# Shaping a minibinder for an Akkermansia acetyltransferase

The target was a GNAT family N-acetyltransferase from Akkermansia, or possibly one domain of it. The site spanned several strands and their neighboring loops and helices, mixing hydrophobic patches with acidic side chains and accessible backbone.

Target sequence: MIESGSGDIMIAERDNAVIGFVHVEENAPPPYPSVVPHKYACIIDFFVMREYRRNGAGRLLLDKVKRWTKSRNQEYLELMVWENNGSGRRFYEREHFTTASRTMRLDV

Starting binder, 85 residues: MPIIPLGPLFSQIGKMSEEELKEELRKKSPEELKKILKRLYQIIEIREEYSKGKYSGAGTKEGREKVLEEVKYMSKLIEEVLAER

Structure prediction before any mutation:
Amino acid sequence: MIESGSGDIMIAERDNAVIGFVHVEENAPPPYPSVVPHKYACIIDFFVMREYRRNGAGRLLLDKVKRWTKSRNQEYLELMVWENNGSGRRFYEREHFTTASRTMRLDV
Amino acid sequence: MPIIPLGPLFSQIGKMSEEELKEELRKKSPEELKKILKRLYQIIEIREEYSKGKYSGAGTKEGREKVLEEVKYMSKLIEEVLAER
């Protein structure tokens, strides 16, 4: 089997049905002279059916991604979550994520 | 509740030609391919039909579109390989 080079899609199943999935990708910052070259992981899609959120499916998927990140010598794991998604933000904070950046908008 | 990585197939999109990807798929039994295909159809259904609700997960519109594009592409390749047999 060819080793994964850039990413993975991991699924959670129950009773032969997909109940959640996560898409993670390997990334790197631009090769600017003042930036130490490194790799990091980015979750670009993370979904769990509402009915299964309290059954630990989200945590199990995230644990698998954390292990994937470590096994590939990636320095950190990032994701984007909307500011108004309070329950999602609370889950990620419980899983030890902290804020890396903010996108600011001025409506005109 | 098993967590199943699909990464070996998807990690090679963009690295291998379409024919090279099909050669990797041909190494799998029709039963394995049908099982993978069922899972991919379910992901497509989720992203096209299911509303995420108030507790939607992480990601961006671009990320969700990429998942859908990659899953549809792989589904098409698997369908073509199965049709050969």

All structures and effects on binding here were a model's predictions, not measurements. Each design modified the best one so far, called the working design, and was compared with it.

## The central loop and the helices

The first design carried valine in place of the binder's Gln12, Ile43 and Thr60, and was predicted to match the starting binder. Val12 stayed peripheral, and Val43 still met the target's Phe21. In the central loop, Val60 left the target's Met80 for Ile43, Ile44, Asp45 and Leu79, while the binder's Ala58 lost some packing. The changes may have offset each other, and none was kept.

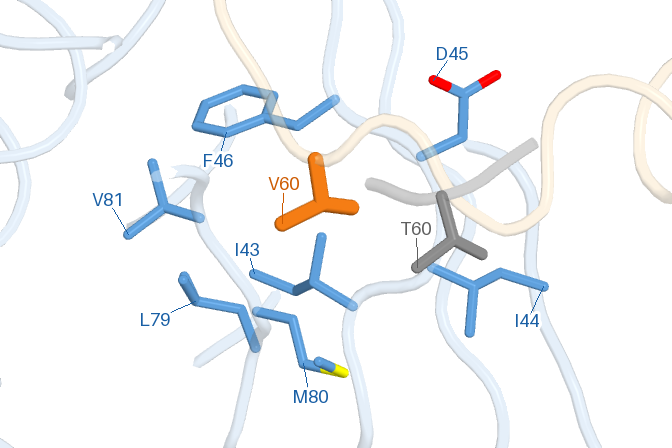
Valine in place of Thr60 near the target's Ile44, Asp45 and Met80, with the old side chain overlaid in gray, the new in orange and target residues in blue. In every panel, a dashed line is a polar contact in that particular model; a bond that most other predictions lack is treated as absent in the text.

Next came lysine in place of Phe10, alanine in place of Lys15 and leucine in place of Lys66. In a word, the prediction was neutral. Lys10, in the first helix, added a salt bridge to the target's Glu25, just as Leu66 gave one up. Position 15 hardly reached the target either way. The starting binder stayed.

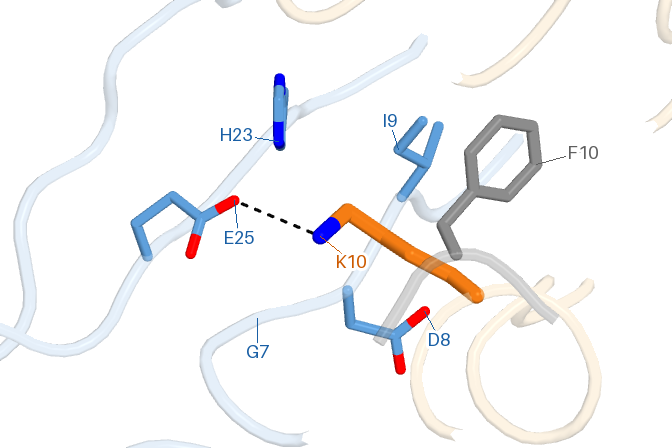
Lysine in place of Phe10, with the target's Ile9, His23 and Glu25.

## The N-terminal strand and the third helix

With leucine in place of Ile3, tyrosine in place of Leu6, glutamate in place of Pro8 and methionine in place of Tyr50, predicted affinity decreased. Leu3 lost the target's Leu61, Tyr6 lost hydrogen bonds to its Asp8 and Ile9, and Met50 left its Phe47. Glu8 also brought negative charge near the target's Asp8. Any of these could have contributed, and all were dropped.

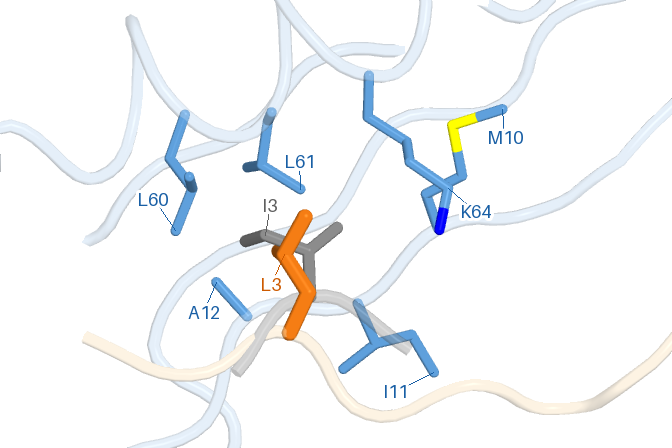
Leucine in place of Ile3, with the target's Ala12, Leu60, Leu61 and Lys64.

A design with alanine in place of Ile3 and Tyr50, threonine in place of Phe10 and glycine in place of Ala58 underperformed in the model. Thr10 still reached the target's Ile9, but Ala3 lost its Ala12 and Leu61, Ala50 its Phe47, and Gly58 its Phe46, Leu79 and Tyr92 packing. The smaller side chains probably left too much hydrophobic surface uncovered, and they were discarded.

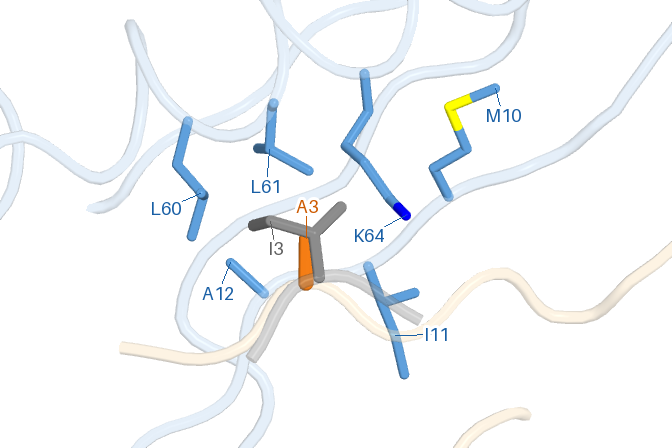
Alanine in place of Ile3, with the target's Ala12, Leu60 and Leu61.

Introduced alone, phenylalanine in place of Lys35 produced a predicted gain in binding. The lysine, in the third helix, had made no lasting contact, and the ring only grazed the target's Glu13. Elsewhere, the binder's Ser11 picked up the target's Gly7. These small shifts did not explain the gain, but this became the working design.

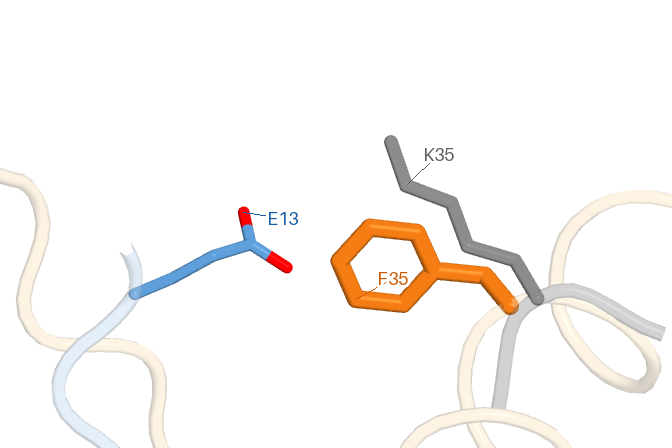
Phenylalanine in place of Lys35, with the target's Glu13.

## The strand and the central loop

Versus that design, one with arginine in place of Ile4, aspartate in place of Ser56 and leucine in place of Gly57 was predicted to bind better. Arg4 kept the strand pairing and added a salt bridge to the target's Glu13. In the loop, Asp56 made a backbone hydrogen bond to the target's Asn85, although it sat near the like-charged Asp45.

Where glycine had made only glancing contact, Leu57 nestled against the target's Phe46 and Val48 and made backbone hydrogen bonds to Phe46 and Tyr92. Covering that greasy patch plausibly helped, though no replacement was isolated. All three were carried forward.

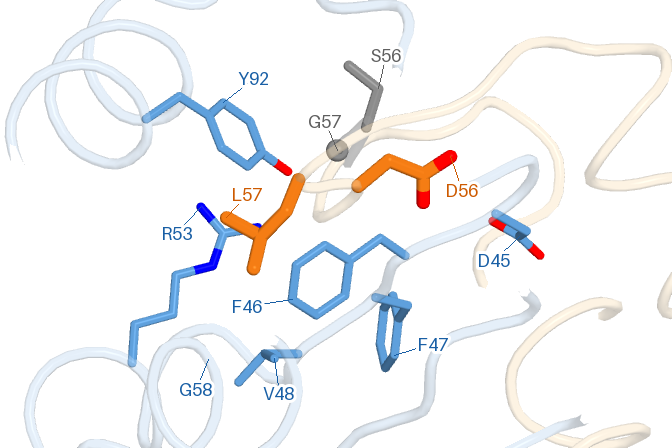
Leucine in place of Gly57 and aspartate in place of Ser56, with the target's Asp45, Phe46, Val48 and Tyr92.

The next design carried asparagine in place of Pro5, Arg64 and Glu70, and fell far below the working design in predicted binding. Asn5 traded packing on the target's Lys64 for a hydrogen bond to Asp8, while the binder's Leu6 lost contacts. In the fourth helix, Asn64 remained marginal and Asn70 lost the hydrogen bond to the target's His23. Asparagine also tends to suit helices poorly, which may have added to the cost. None was retained.

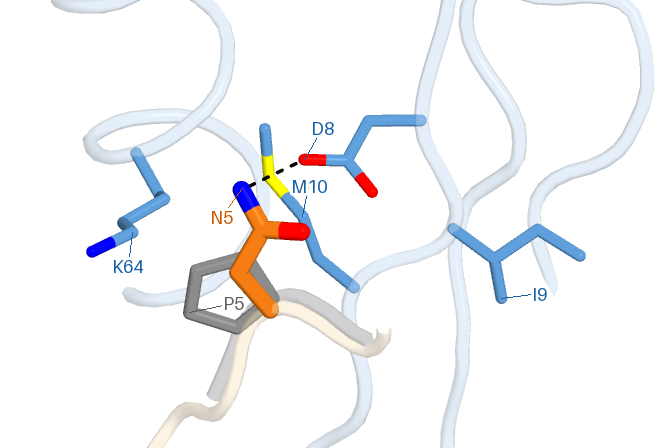
Asparagine in place of Pro5, with the target's Asp8 and Lys64.

## Around the target's aromatic residues

Leucine in place of Arg47, phenylalanine in place of Tyr50 and asparagine in place of Lys52 came out, in a word, worse in the prediction. Leu47 still lay against the target's Phe21 but could not form the salt bridge to Asp45, which the binder's Arg64 took up. Phe50 kept the target's Phe47, and position 52 stayed clear. Losing Arg47's charge was a plausible cause, alongside lost packing elsewhere. The set was rejected.

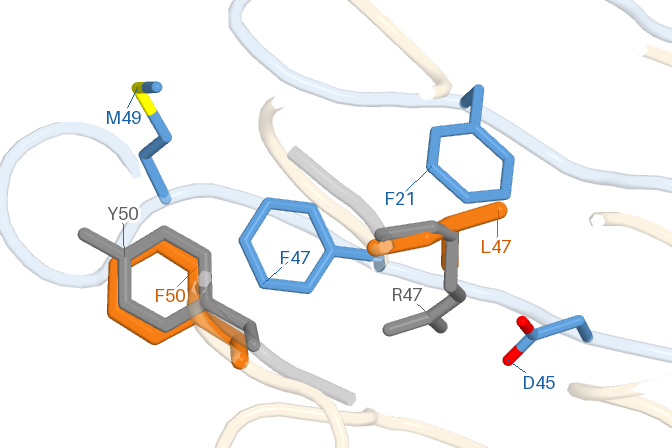
Leucine in place of Arg47 and phenylalanine in place of Tyr50, with the target's Phe21, Asp45 and Phe47.

Predicted affinity decreased with histidine in place of Pro2, leucine in place of Ile3, threonine in place of Pro8 and methionine in place of Ala58. His2 and Thr8 lost the prolines' packing, while Leu3 kept its partners this time. Met58 lost the target's Leu79 and the backbone bond to its Phe46, perhaps because the longer side chain displaced the loop. The working design stood.

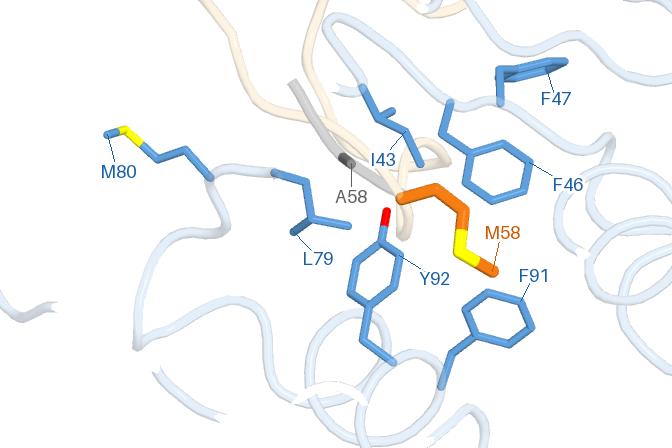
Methionine in place of Ala58, with the target's Phe46, Leu79 and Tyr92.

Assessed by itself, phenylalanine in place of Tyr50 performed like the working design in the model. The ring stayed on the target's Phe47 and also reached Met49. The hydroxyl thus seemed dispensable here, making this replacement an unlikely cause of the earlier loss with Leu47. Tyrosine remained.

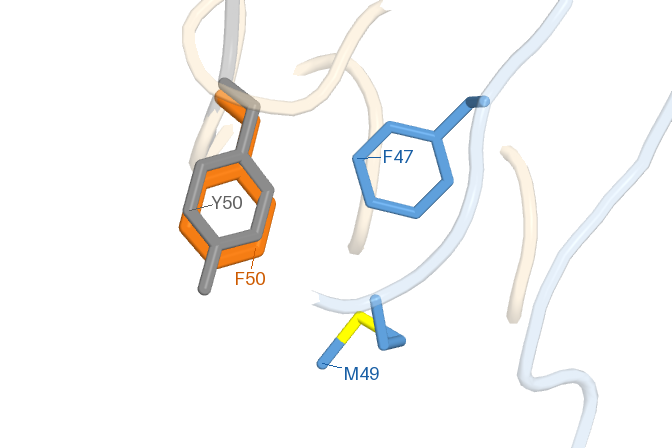
Phenylalanine in place of Tyr50, with the target's Phe47 and Met49.

Together, leucine in place of Met1, tyrosine in place of Phe35 and arginine in place of Leu57 produced no net change in predicted binding. Leu1 kept most of methionine's packing, and Tyr35 hydrogen-bonded to the target's Glu13. Arg57 preserved the backbone bonds and packing and added the target's Phe91, but approached its positive Arg53. Arginine's long aliphatic stem could apparently stand in for leucine. None was adopted.

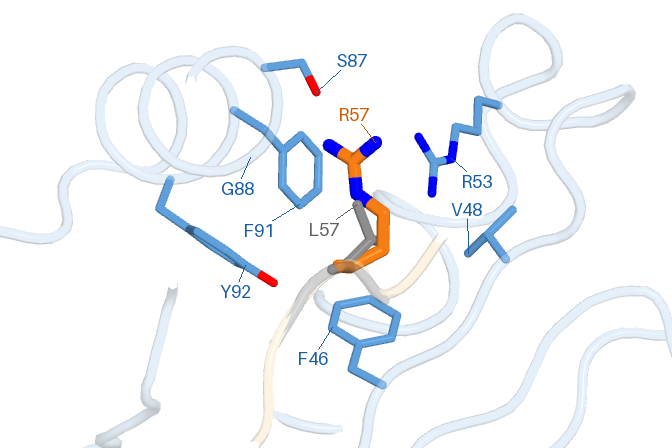
Arginine in place of Leu57, with the target's Phe46, Val48, Arg53 and Phe91.

Against the working design, proline in place of Tyr55 was expected to bind equally well. This loop position kept its backbone bond to the target's Arg53 but stopped packing against Arg50. The binder's Tyr50 gained a hydrogen bond to that arginine's backbone, perhaps compensating. The proline was set aside.

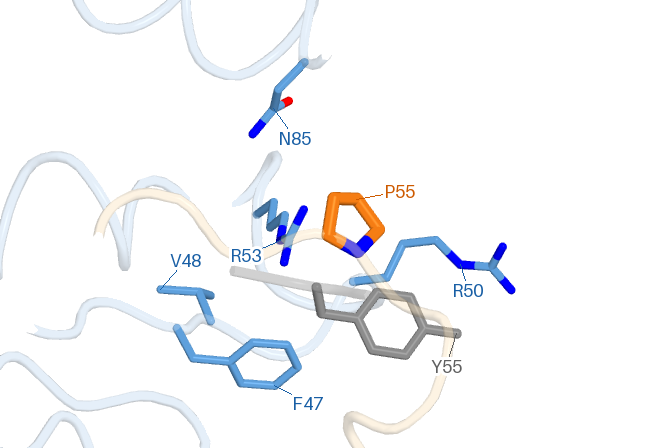
Proline in place of Tyr55, with the target's Arg50 and Arg53.

## The third helix at the target's Val18

The design carrying aspartate in place of Gln42 underperformed the working design in predicted binding. Both residues touched the target's Val18 and hydrogen-bonded to its backbone, so local contacts did not explain the loss. A charge may have been costly beside that hydrophobic side chain. Glutamine stayed.

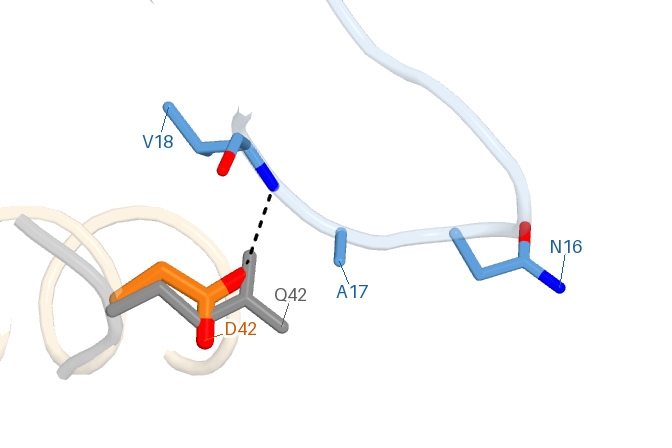
Aspartate in place of Gln42, with the target's Asn16, Ala17 and Val18.

For glutamine in place of Phe10, methionine in place of Gln42 and serine in place of Gly59, the predicted verdict was far worse. Gln10 still met the target's Ile9. Met42 added packing on its Ala17 but lost the hydrogen bond to Val18. Ser59 exchanged the backbone pairing with the target's Met80 for bonds to Asp45 and Trp82, suggesting a rearranged loop. The blame could not be apportioned, and all were dropped.

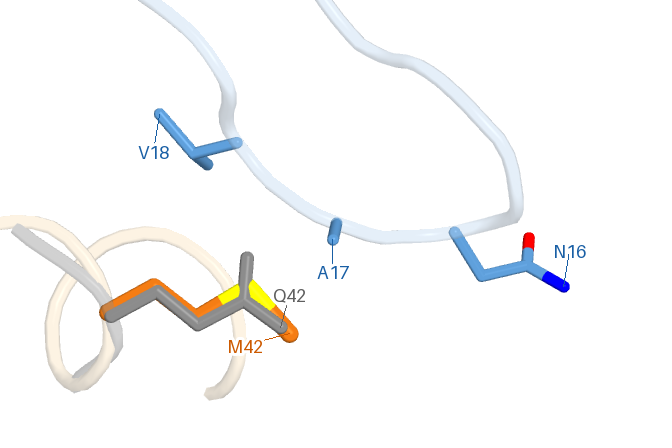
Methionine in place of Gln42, with the target's Ala17 and Val18.

## The N-terminus and the fourth helix

With arginine in place of Pro2, leucine in place of Arg4, proline in place of Tyr55 and threonine in place of Val67, predicted affinity increased. The salt bridge to the target's Glu13 moved to Arg2, while Leu4 lay against its Ile11 and Glu13. Pro55, neutral alone, behaved much as before.

Thr67 kept valine's packing on the target's His23 and Asp45 and added hydrogen bonds to both. A hydroxyl on a similarly shaped side chain plausibly suited these polar partners, though it was not tested separately. All four entered the working design.

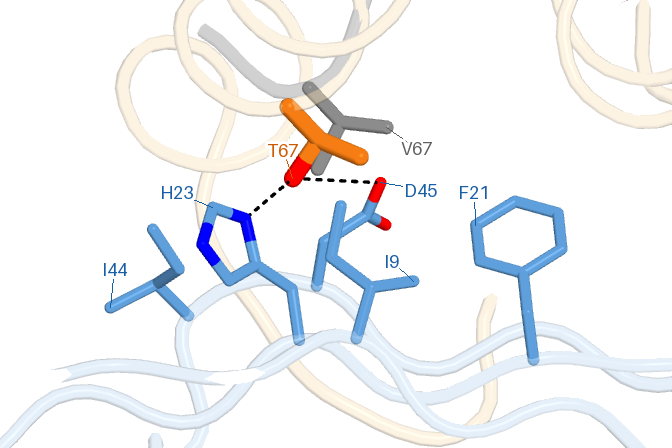
Threonine in place of Val67, with the target's His23 and Asp45.

Assessed alone, arginine in place of Met1 fell short of the new working design in the model. Methionine had rested on the target's Ile19 and Ala57. Arginine left both, hydrogen-bonding to the backbone of its Asn55 and lying beside the like-charged Arg14. Lost hydrophobic contact and repulsion probably outweighed the new bond, so methionine stayed.

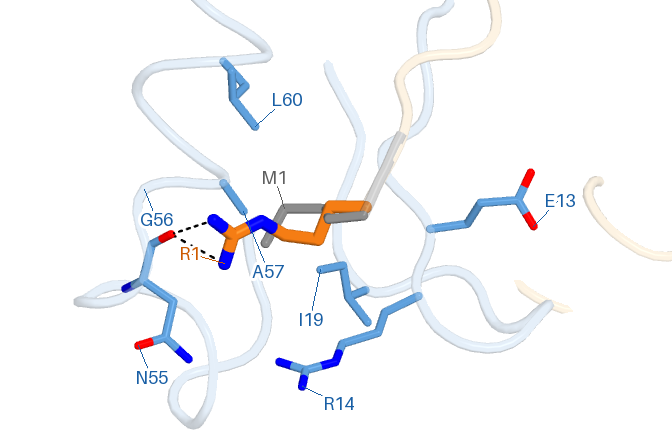
Arginine in place of Met1, with the target's Arg14, Ile19, Asn55 and Ala57.

## What the target wanted

The best design overall carried Arg2, Leu4, Phe35, Pro55, Asp56, Leu57 and Thr67. It had a confidently modelled interface and was predicted to bind far better than the starting binder.

Final sequence: MRILPLGPLFSQIGKMSEEELKEELRKKSPEELKFILKRLYQIIEIREEYSKGKPDLAGTKEGREKTLEEVKYMSKLIEEVLAER

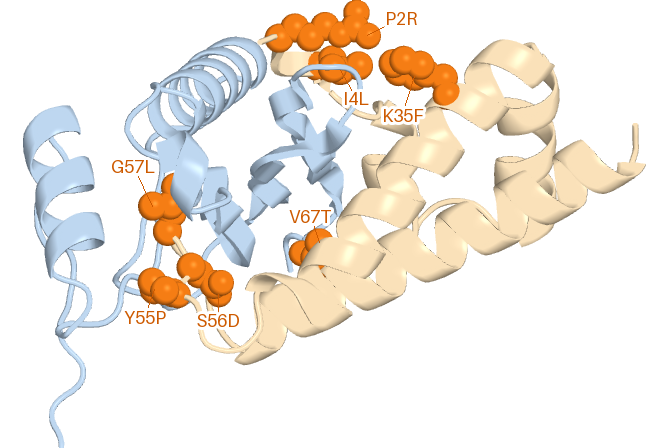
The final complex, with the target pale blue, the binder pale orange and side chains differing from the start as orange spheres.

Although many replacements were tested only in groups, the predictions favored a binder strand paired with the target's Ile9, Ile11 and Glu13. It did best with hydrophobic residues at positions 1 and 3 and an arginine within reach of that glutamate.

Along the binder's third helix, they favored phenylalanine over lysine at 35, glutamine at 42 for the target's Val18, arginine at 47 for its Asp45, and an aromatic ring at 50 for its Phe47. In the loop, they favored a side chain at 57 able to cover the target's Phe46 and Val48, followed by compact Ala58 and Gly59. In the fourth helix, Thr67 and Glu70 supplied hydrogen bonds to the target's His23.

The predictions argued against arginine at binder position 1 and aspartate at 42. More tentatively, they disfavored trimming the hydrophobic anchors, enlarging positions 58 and 59, or giving up backbone pairing for new side-chain contacts.